The target is penicillin-binding protein 4 from Lentisphaerota, or possibly one domain of it. Its site combines helices and loops, with a mix of aromatic and charged side chains. The binder is a 93-residue miniprotein.

Target sequence: MSEIDAILQAEIDDRVINGAAVLAGTVDDDVFSLCVGHAENTRQVPMHLDTIIDVASVTKAAAGVTALLVCHSRGLIDFDAPFTEYLPDFQAKLFRPITVRELANHTSGFGDVPGQKQRLYFDESGAQMLRSMLITPPPRPPTAHADYACWNYILLAMILERCTGSSFPDFCEKEIFQPLGMADSRLGQSPPTGGQERLAQTMGTDAPGQISDFVAARIYRDGGSTANAGLFTTALDLSKLLRCYLRHGAVPGRPRLFSEASFAEAAPDRQSQVDGYRRLGWAIWDKWLHEDAFGSVLLHSGWSGQTILMHLPRKFFAIVLTTRCGDYERAKRSRFAIIERLLR

Starting binder: MSRIFDYDDFDSESYNELEQDMIEVLEYMAEKSGDPKLIQELADILEELYDSGKLWKYFGYDEDENDPFLSHMFFLYFNKSLEEIINFFKNLL

The predicted pose of the binder on its target:
Amino acid sequence: MSEIDAILQAEIDDRVINGAAVLAGTVDDDVFSLCVGHAENTRQVPMHLDTIIDVASVTKAAAGVTALLVCHSRGLIDFDAPFTEYLPDFQAKLFRPITVRELANHTSGFGDVPGQKQRLYFDESGAQMLRSMLITPPPRPPTAHADYACWNYILLAMILERCTGSSFPDFCEKEIFQPLGMADSRLGQSPPTGGQERLAQTMGTDAPGQISDFVAARIYRDGGSTANAGLFTTALDLSKLLRCYLRHGAVPGRPRLFSEASFAEAAPDRQSQVDGYRRLGWAIWDKWLHEDAFGSVLLHSGWSGQTILMHLPRKFFAIVLTTRCGDYERAKRSRFAIIERLLR
Amino acid sequence: MSRIFDYDDFDSESYNELEQDMIEVLEYMAEKSGDPKLIQELADILEELYDSGKLWKYFGYDEDENDPFLSHMFFLYFNKSLEEIINFFKNLL
């Protein structure tokens, strides 16, 4: 029994998680895999590497940032342009020239809009929420530190739809998931599986295959799109995406997903502020990770128990997907303890 | 920490973001449901969970990703009765 198996079994025994899937490897080979416990507890559905799970905020990086890099590579988007150039319903004279980059890295100032949570959660319809967004500029200029807000990634999905002429889910399916062979990945709803034996149930849902984030669930239910949450995927499919990043956008035997220049926009940078932690939208460090990783990693976590990480110099990835049911900090610390062991 | 929410006599002394979210969601539910005894029972349970630190440990206070407390509360509100919501939070005590 590995040290990683022992960590996960203790988290299950103490009811911090119901189950986990761990996958790690290089650009060419898987070097570690482990599945324990349950994807869904009522019927005791086992966790597997191909279990389909809502990855919550991992969606922002895996789908949102990846789509930005594809569009940037094709010359469809300028990260340093004001976002109002792409969204004409947002009138430029009401909004200051907040850039696409400032949305992506959470420095736009939208995280500081008074009453933002009231508008996102308490407005009774998606139409009311959208009207509120159209007339609500942030009260101050872009911030020096990331100020995390789903508002930023709601806007980014709209920008991506305008730049591509496609819905955000359809663009990601055609231009990201299919080229990478991510057949079990889908935005806004779980992919069809023929039953529930491959579906996880995450916190904040009533059944397997439901989106945990209320705002994303409401947007998708009402026929809209967002990049803040709502990606369903597997450890196996995420490994294909992370390998593409480790290859700087190259896809063996196929056209590149994005250019080297576009990859450089997301690459970690030791000049980033420690408190900011963001490179285009990927986190570049976490307090539970050893300090020598700073400047070498891209990562993102989800509140319901997911962490994905790339160590770019080592060309190594780690994926830890759990069905968290208990203490947030303990669960997160355990995922990073696993990743640290995988990196050694 | 003093009383955060009283259905019949509201007075807030705090600027804590989670505490404000608790007050706002309770006010929303009170407006929509109209059962003051059940809303007060829920408020008392949430206050105990908040004061003990269990509320933010469950939802992940330090991340601020997707605002998981509000997301969960609105999921429960639209899918469960007030009694079921109360029982969910009692089980976290």

Every structure and binding outcome here is computed, and none is measured. Each candidate is made from, and compared with, the best design so far, called the baseline.

## Candidate 1: position 57

The change is p.Lys57Met. In the binder's third helix, Lys57 rests against target Asp327 and forms a backbone-to-backbone hydrogen bond with Tyr328. The methionine form is predicted to grip the target less tightly, so it is dropped.

Met57 keeps those contacts. Elsewhere, binder Phe5 reaches target Trp285, while binder Glu24 leaves target Phe122. Removing a positive charge beside Asp327 may explain the loss.

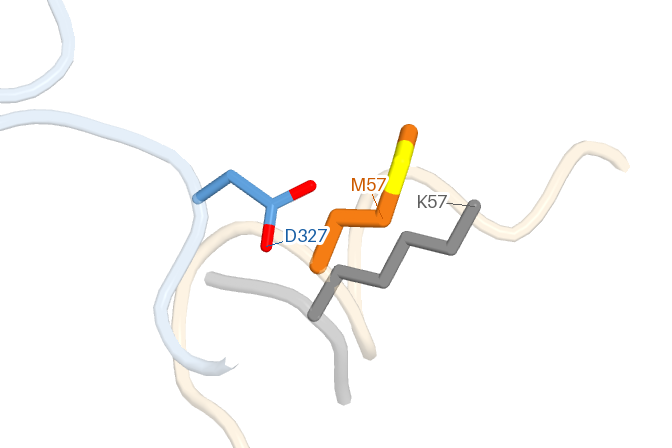
The p.Lys57Met change beside target Asp327, with the old side chain gray, the new one orange and target residues blue. Only one of the repeated predictions is pictured each time, with dashes for its possible hydrogen bonds; a bond that most other predictions lack is treated as absent in the text.

## Candidate 2: position 24

In p.Glu24Phe, a first-helix glutamate lying against target Phe122 becomes aromatic. The predicted outcome for engagement is a large loss, and the baseline stays.

No reliable binding arrangement emerges. Pairing aromatic rings sounds attractive, but a rigid ring may not fit here.

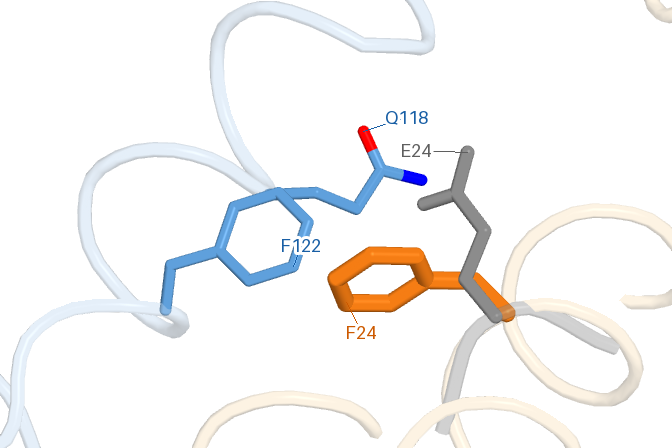
The p.Glu24Phe change with target Gln118 and Phe122.

## Candidate 3: positions 67 and 71

This pairs p.Asp67Asn with p.Ser71Asp. The binder's loop residue Asp67 contacts target Lys117 and Tyr121, forming a salt bridge with the lysine. Ser71, in the fourth helix, hydrogen-bonds to target Tyr121 and the Phe214 backbone. The pair seems unfavorable to modelled binding and is discarded.

The binder's placement becomes uncertain. Asparagine cannot form the salt bridge, and aspartate brings negative charge toward target Asp213, so either could contribute.

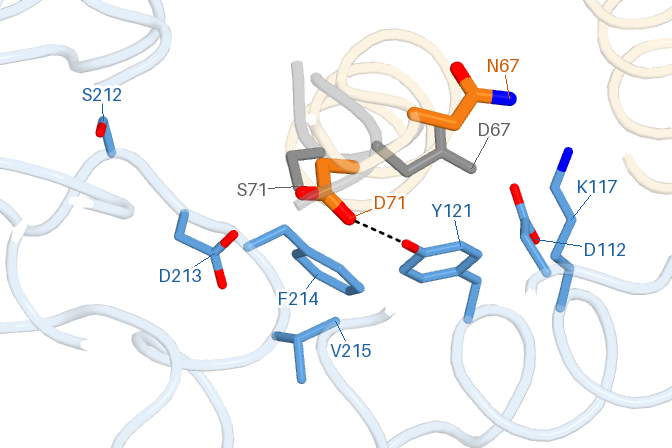
The p.Asp67Asn and p.Ser71Asp changes near target Lys117, Tyr121, Asp213 and Phe214.

## Candidate 4: positions 65, 67 and 70

Here p.Glu65Ser, p.Asp67Lys and p.Leu70Trp come together. Binder Glu65, in the loop, only grazes target Ser57, Tyr148, Gly302 and Trp303. Asp67 and the fourth helix's Leu70 both lean on target Lys117 and Tyr121. Predicted binding is far worse than the baseline's, so the set is dropped.

There is no dependable docked structure. Lys67 could repel target Lys117 and tryptophan could crowd the site, but the effects cannot be separated.

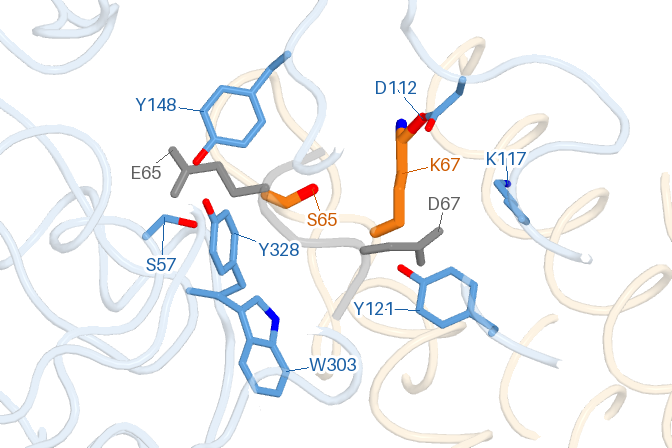
The p.Glu65Ser and p.Asp67Lys changes near target Lys117, Tyr121, Tyr148 and Trp303.

## Candidate 5: position 60

The change p.Gly60Tyr replaces a binder loop glycine that just brushes target Tyr328. This variant is one to drop, as it is predicted to bind much worse.

The complex is too uncertain to read contacts from. The loop may need glycine's backbone freedom, or lack room for a ring.

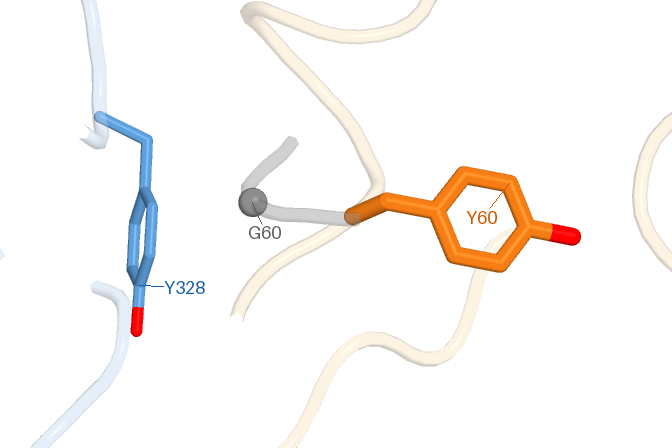
The p.Gly60Tyr variant laid onto the earlier design's pose, beside target Tyr328.

## Candidate 6: position 75

With p.Phe75Lys, the fourth helix swaps out a ring that lies along target Gly204, Thr205 and Asp206. Assessed for binding, the variant is expected to hold far less strongly than the baseline, which stands.

It finds no convincing placement. Even with target acids nearby, partly burying a charge probably costs too much.

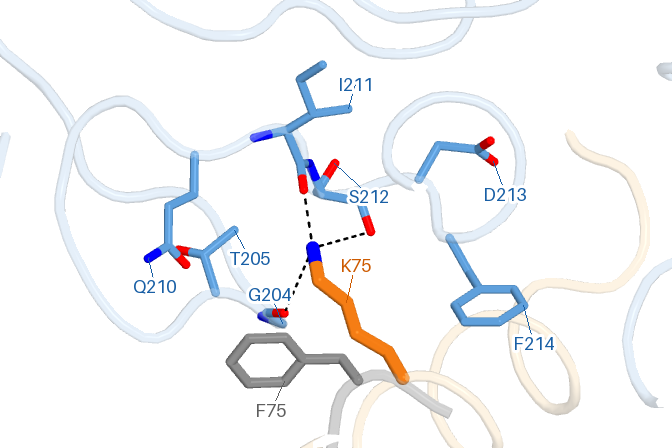
The p.Phe75Lys change near target Gly204, Thr205, Asp213 and Phe214.

## Candidate 7: position 75

The change p.Phe75Tyr adds a hydroxyl to that same ring against target Gly204, Thr205 and Asp206. The tyrosine form is predicted to grip less tightly and is set aside.

Tyr75 keeps the packing and adds hydrogen bonds to target Asp206 and Gln210. Binder Glu65 engages target Tyr328, but the salt bridge from binder Lys32 to target Glu124 disappears. The new bonds may not repay the cost of stripping water from polar groups.

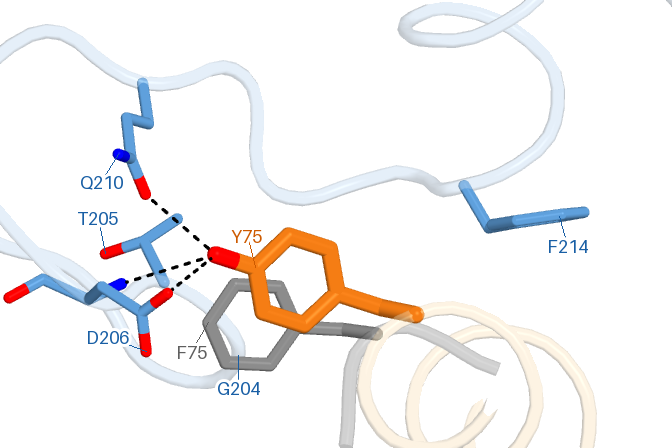
The p.Phe75Tyr change with target Gly204, Thr205, Asp206 and Gln210.

## Candidate 8: positions 58, 65 and 74

This combines p.Tyr58Lys, p.Glu65Ser and p.Phe74Met. Binder Tyr58, in the third helix, touches target Met203 and hydrogen-bonds through its backbone to Arg324. Glu65 skims the target near Tyr148 and Trp303, while Phe74, in the fourth helix, sits against target Tyr121, Phe122 and Phe214. The computed outcome is an improvement, and this becomes the baseline.

Lys58 retains the old contacts and adds a hydrogen bond to the target's Cys325 backbone. Ser65 stays peripheral, and Met74 meets the same rings. Binder Glu63 also no longer sits close to the like-charged target Asp286. The added bond, reduced repulsion or methionine's flexibility might each help.

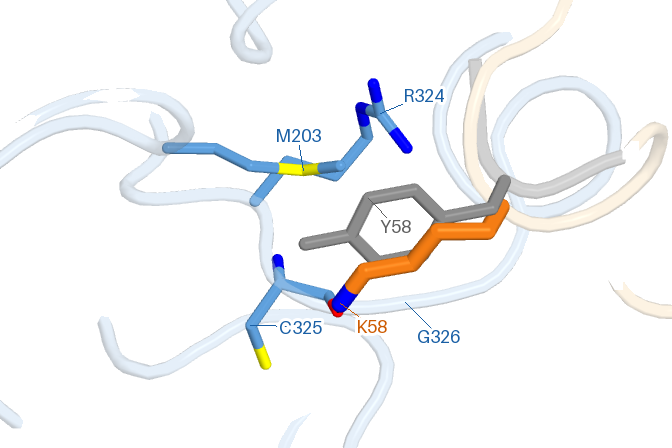
The p.Tyr58Lys change with target Met203, Arg324 and Cys325.

## Candidate 9: position 70

The change p.Leu70Ala trims the binder leucine resting on target Lys117 and Tyr121. Placed in the baseline, it seems unfavorable to predicted binding and is not kept.

Ala70 reaches only Tyr121. Leucine's length is probably needed to cover the hydrocarbon stem of Lys117.

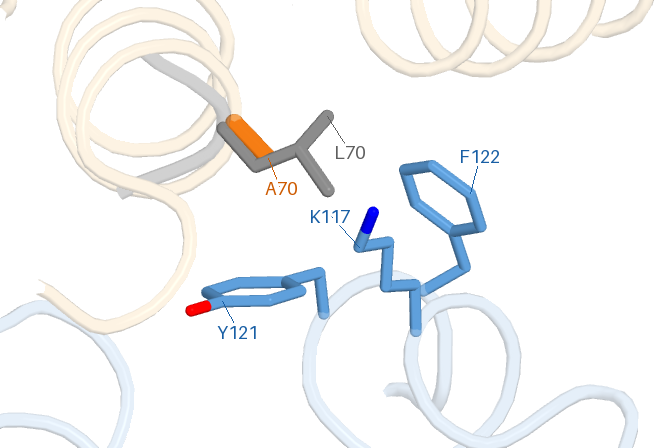
The p.Leu70Ala change with target Lys117, Tyr121 and Phe122.

## Candidate 10: position 84

In p.Glu84Gln, a fifth-helix residue with no consistent target contact loses its charge. Predicted binding is about on par with the baseline's, and Glu84 stays.

Glutamine makes no lasting contact either, which likely explains the indifference.

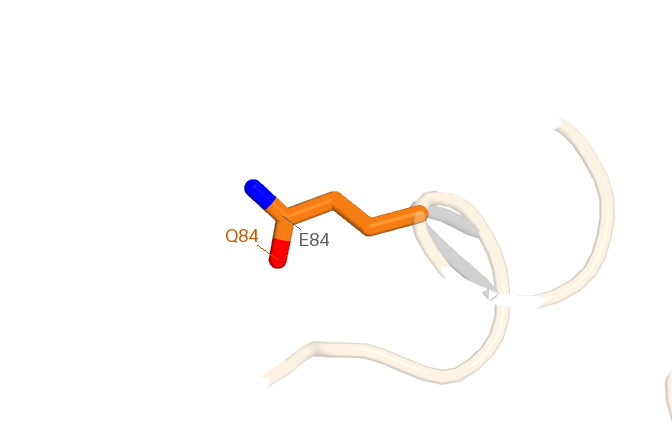
The p.Glu84Gln change, with no target residue close enough to draw.

## Candidate 11: positions 68 and 74

The changes are p.Pro68Lys and p.Met74Asn. Early in the binder's fourth helix, Pro68 rests on target Trp303, while Met74 contacts target Tyr121, Phe122 and Phe214. This variant is a drop, with far worse predicted binding.

No trustworthy complex results. Polar asparagine likely suits the aromatic cluster poorly, though losing proline's rigidity and packing could matter too.

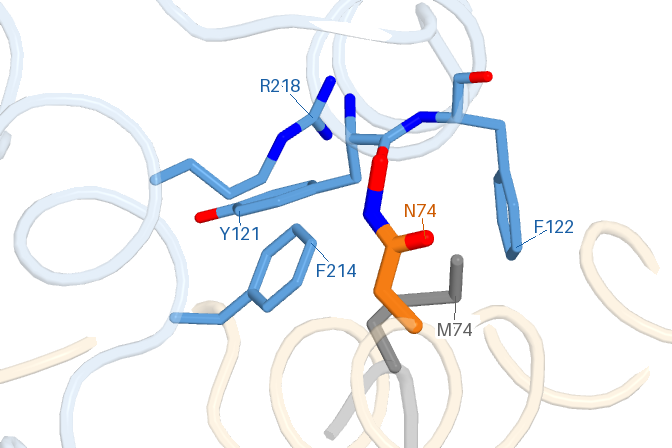
The p.Met74Asn change among target Tyr121, Phe122 and Phe214.

## Candidate 12: position 75

The change p.Phe75Leu replaces the binder ring, now lying against target Thr205 and Asp206. When binding is assessed, the variant is predicted to hold more strongly, and it takes over as baseline.

Leu75 contacts target Ser212 and Phe214 instead. Taken with the lysine and tyrosine results, this suggests the position prefers a nonpolar side chain compact enough to settle against Phe214.

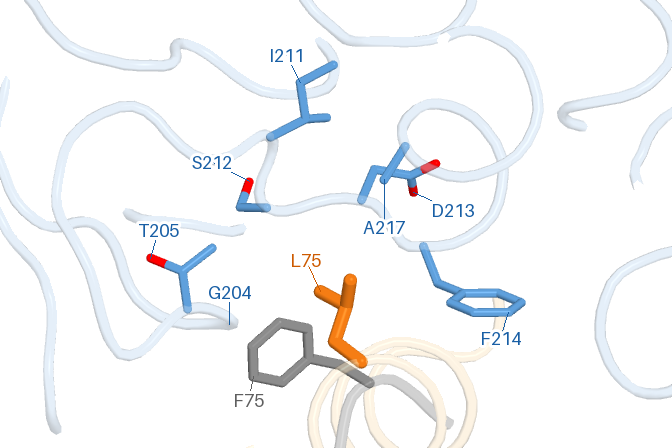
The p.Phe75Leu change near target Thr205, Ser212 and Phe214.

## Candidate 13: positions 24 and 64

Here p.Glu24Met accompanies p.Asp64Glu. Binder Glu24 touches target Phe122. Asp64, in the loop, forms salt bridges with target Arg278 and Lys332 while sitting near the like-charged Asp286. This form is predicted to grip more tightly, so both changes carry forward.

Met24 spans target Lys117 and Phe122, and binder Leu70 now reaches Phe122 too. Glu64 keeps the salt bridges and its Asp286 neighbor, adding packing against target Tyr148 and Arg278. Methionine may bend into a space that phenylalanine could not, and glutamate offers extra reach, but neither can be credited alone.

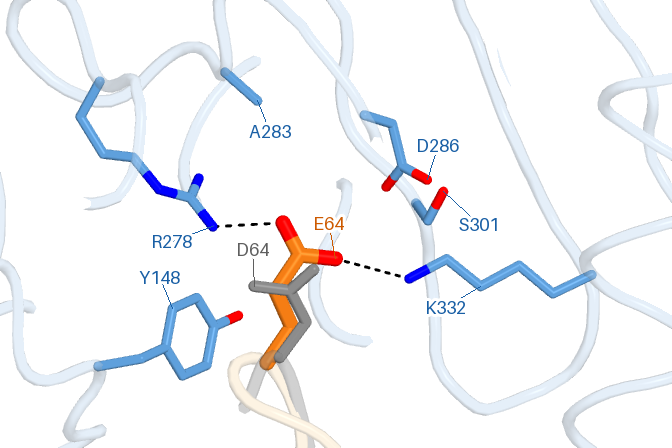
The p.Asp64Glu change with target Tyr148, Arg278, Asp286 and Lys332.

## Candidate 14: positions 68 and 71

This pairs p.Pro68Ala with p.Ser71Asp. Binder Pro68 sits on target Trp303, and Ser71 hydrogen-bonds to the target's Phe214 backbone. The modelled outcome for engagement is a loss, leaving the baseline in place.

The binder shifts position. Ala68 still touches Trp303, and Asp71 keeps the backbone bond and adds one to target Tyr121, but presses against Asp213. Binder Glu63 gains a salt bridge to target Arg278, while binder Asn66 loses hold of target Tyr121 and Tyr148. Repulsion from Asp213 is a plausible cause.

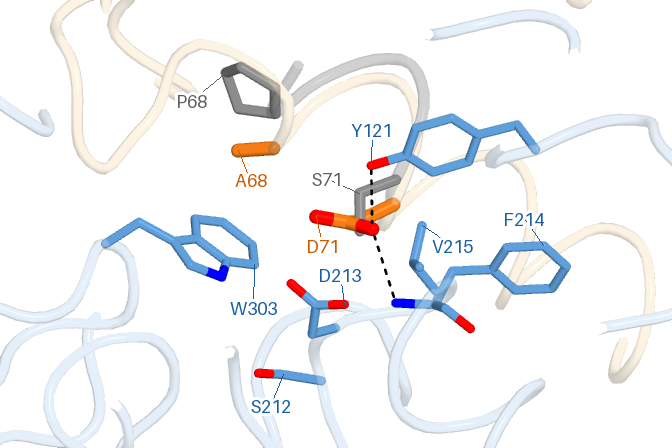
The p.Pro68Ala and p.Ser71Asp changes near target Tyr121, Asp213, Phe214 and Trp303.

## Candidate 15: position 71

Now p.Ser71Asp appears alone, replacing the binder serine bonded to the target's Phe214 backbone. It seems unfavorable to computed binding and is not adopted.

Asp71 retains that bond and touches target Tyr121, Asp213 and Phe214, but binder Asn66 and Asp67 lose their hydrogen bonds to Tyr121. Aspartate is thus enough to cause a predicted loss, probably through its bulk and its charge beside Asp213.

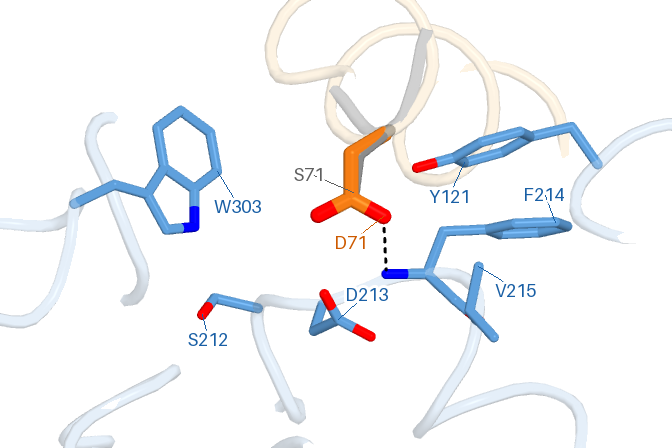
The p.Ser71Asp change with target Tyr121, Asp213 and Phe214.

## What the target wants

The best design is candidate 13, predicted to bind far better than the start, with a confidently modelled interface. It carries p.Glu24Met, p.Tyr58Lys, p.Asp64Glu, p.Glu65Ser, p.Phe74Met and p.Phe75Leu.

Final binder: MSRIFDYDDFDSESYNELEQDMIMVLEYMAEKSGDPKLIQELADILEELYDSGKLWKKFGYDEESNDPFLSHMMLLYFNKSLEEIINFFKNLL

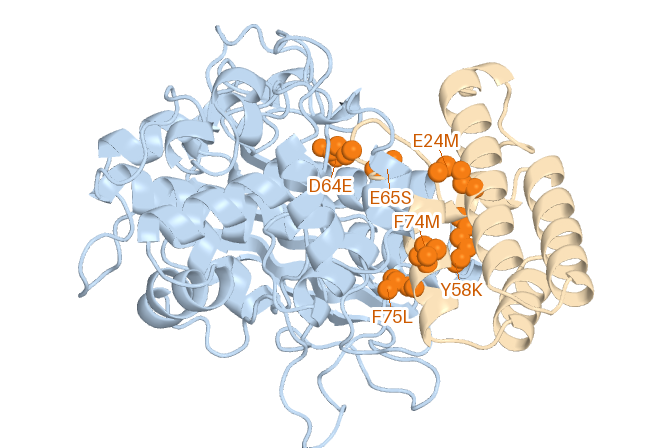
The whole final complex, with the target pale blue, the binder pale orange and side chains that differ from the start as orange spheres.

The predictions favor covering target Tyr121, Phe122 and Phe214 with nonpolar, adaptable side chains: binder Met24, Leu70, Met74 and Leu75, supported by Val25, Tyr28 and Phe78. The evidence is clearest for the leucines, since the methionines arrived with other changes.

Around that core, the favored design matches charges. Binder Glu17, Asp21 and Asp67 pair with target Lys117, Glu64 with Arg278 and Lys332, Asp62 with Lys332, and Lys80 with Asp206. Binder Lys57 and Lys58 hold the target's Arg324 to Tyr328 stretch through hydrogen bonds involving backbone, Pro68 rests on target Trp303, and small, neutral Ser71 bonds to the Phe214 backbone.

On the binder, the predictions argue against a bulky ring at 24 or 60, methionine at 57, alanine at 70, an acid at 71, and a charged or hydroxyl-bearing residue at 75. They also caution against removing the charge at 67 or making 74 polar, though those changes were tested only in combinations.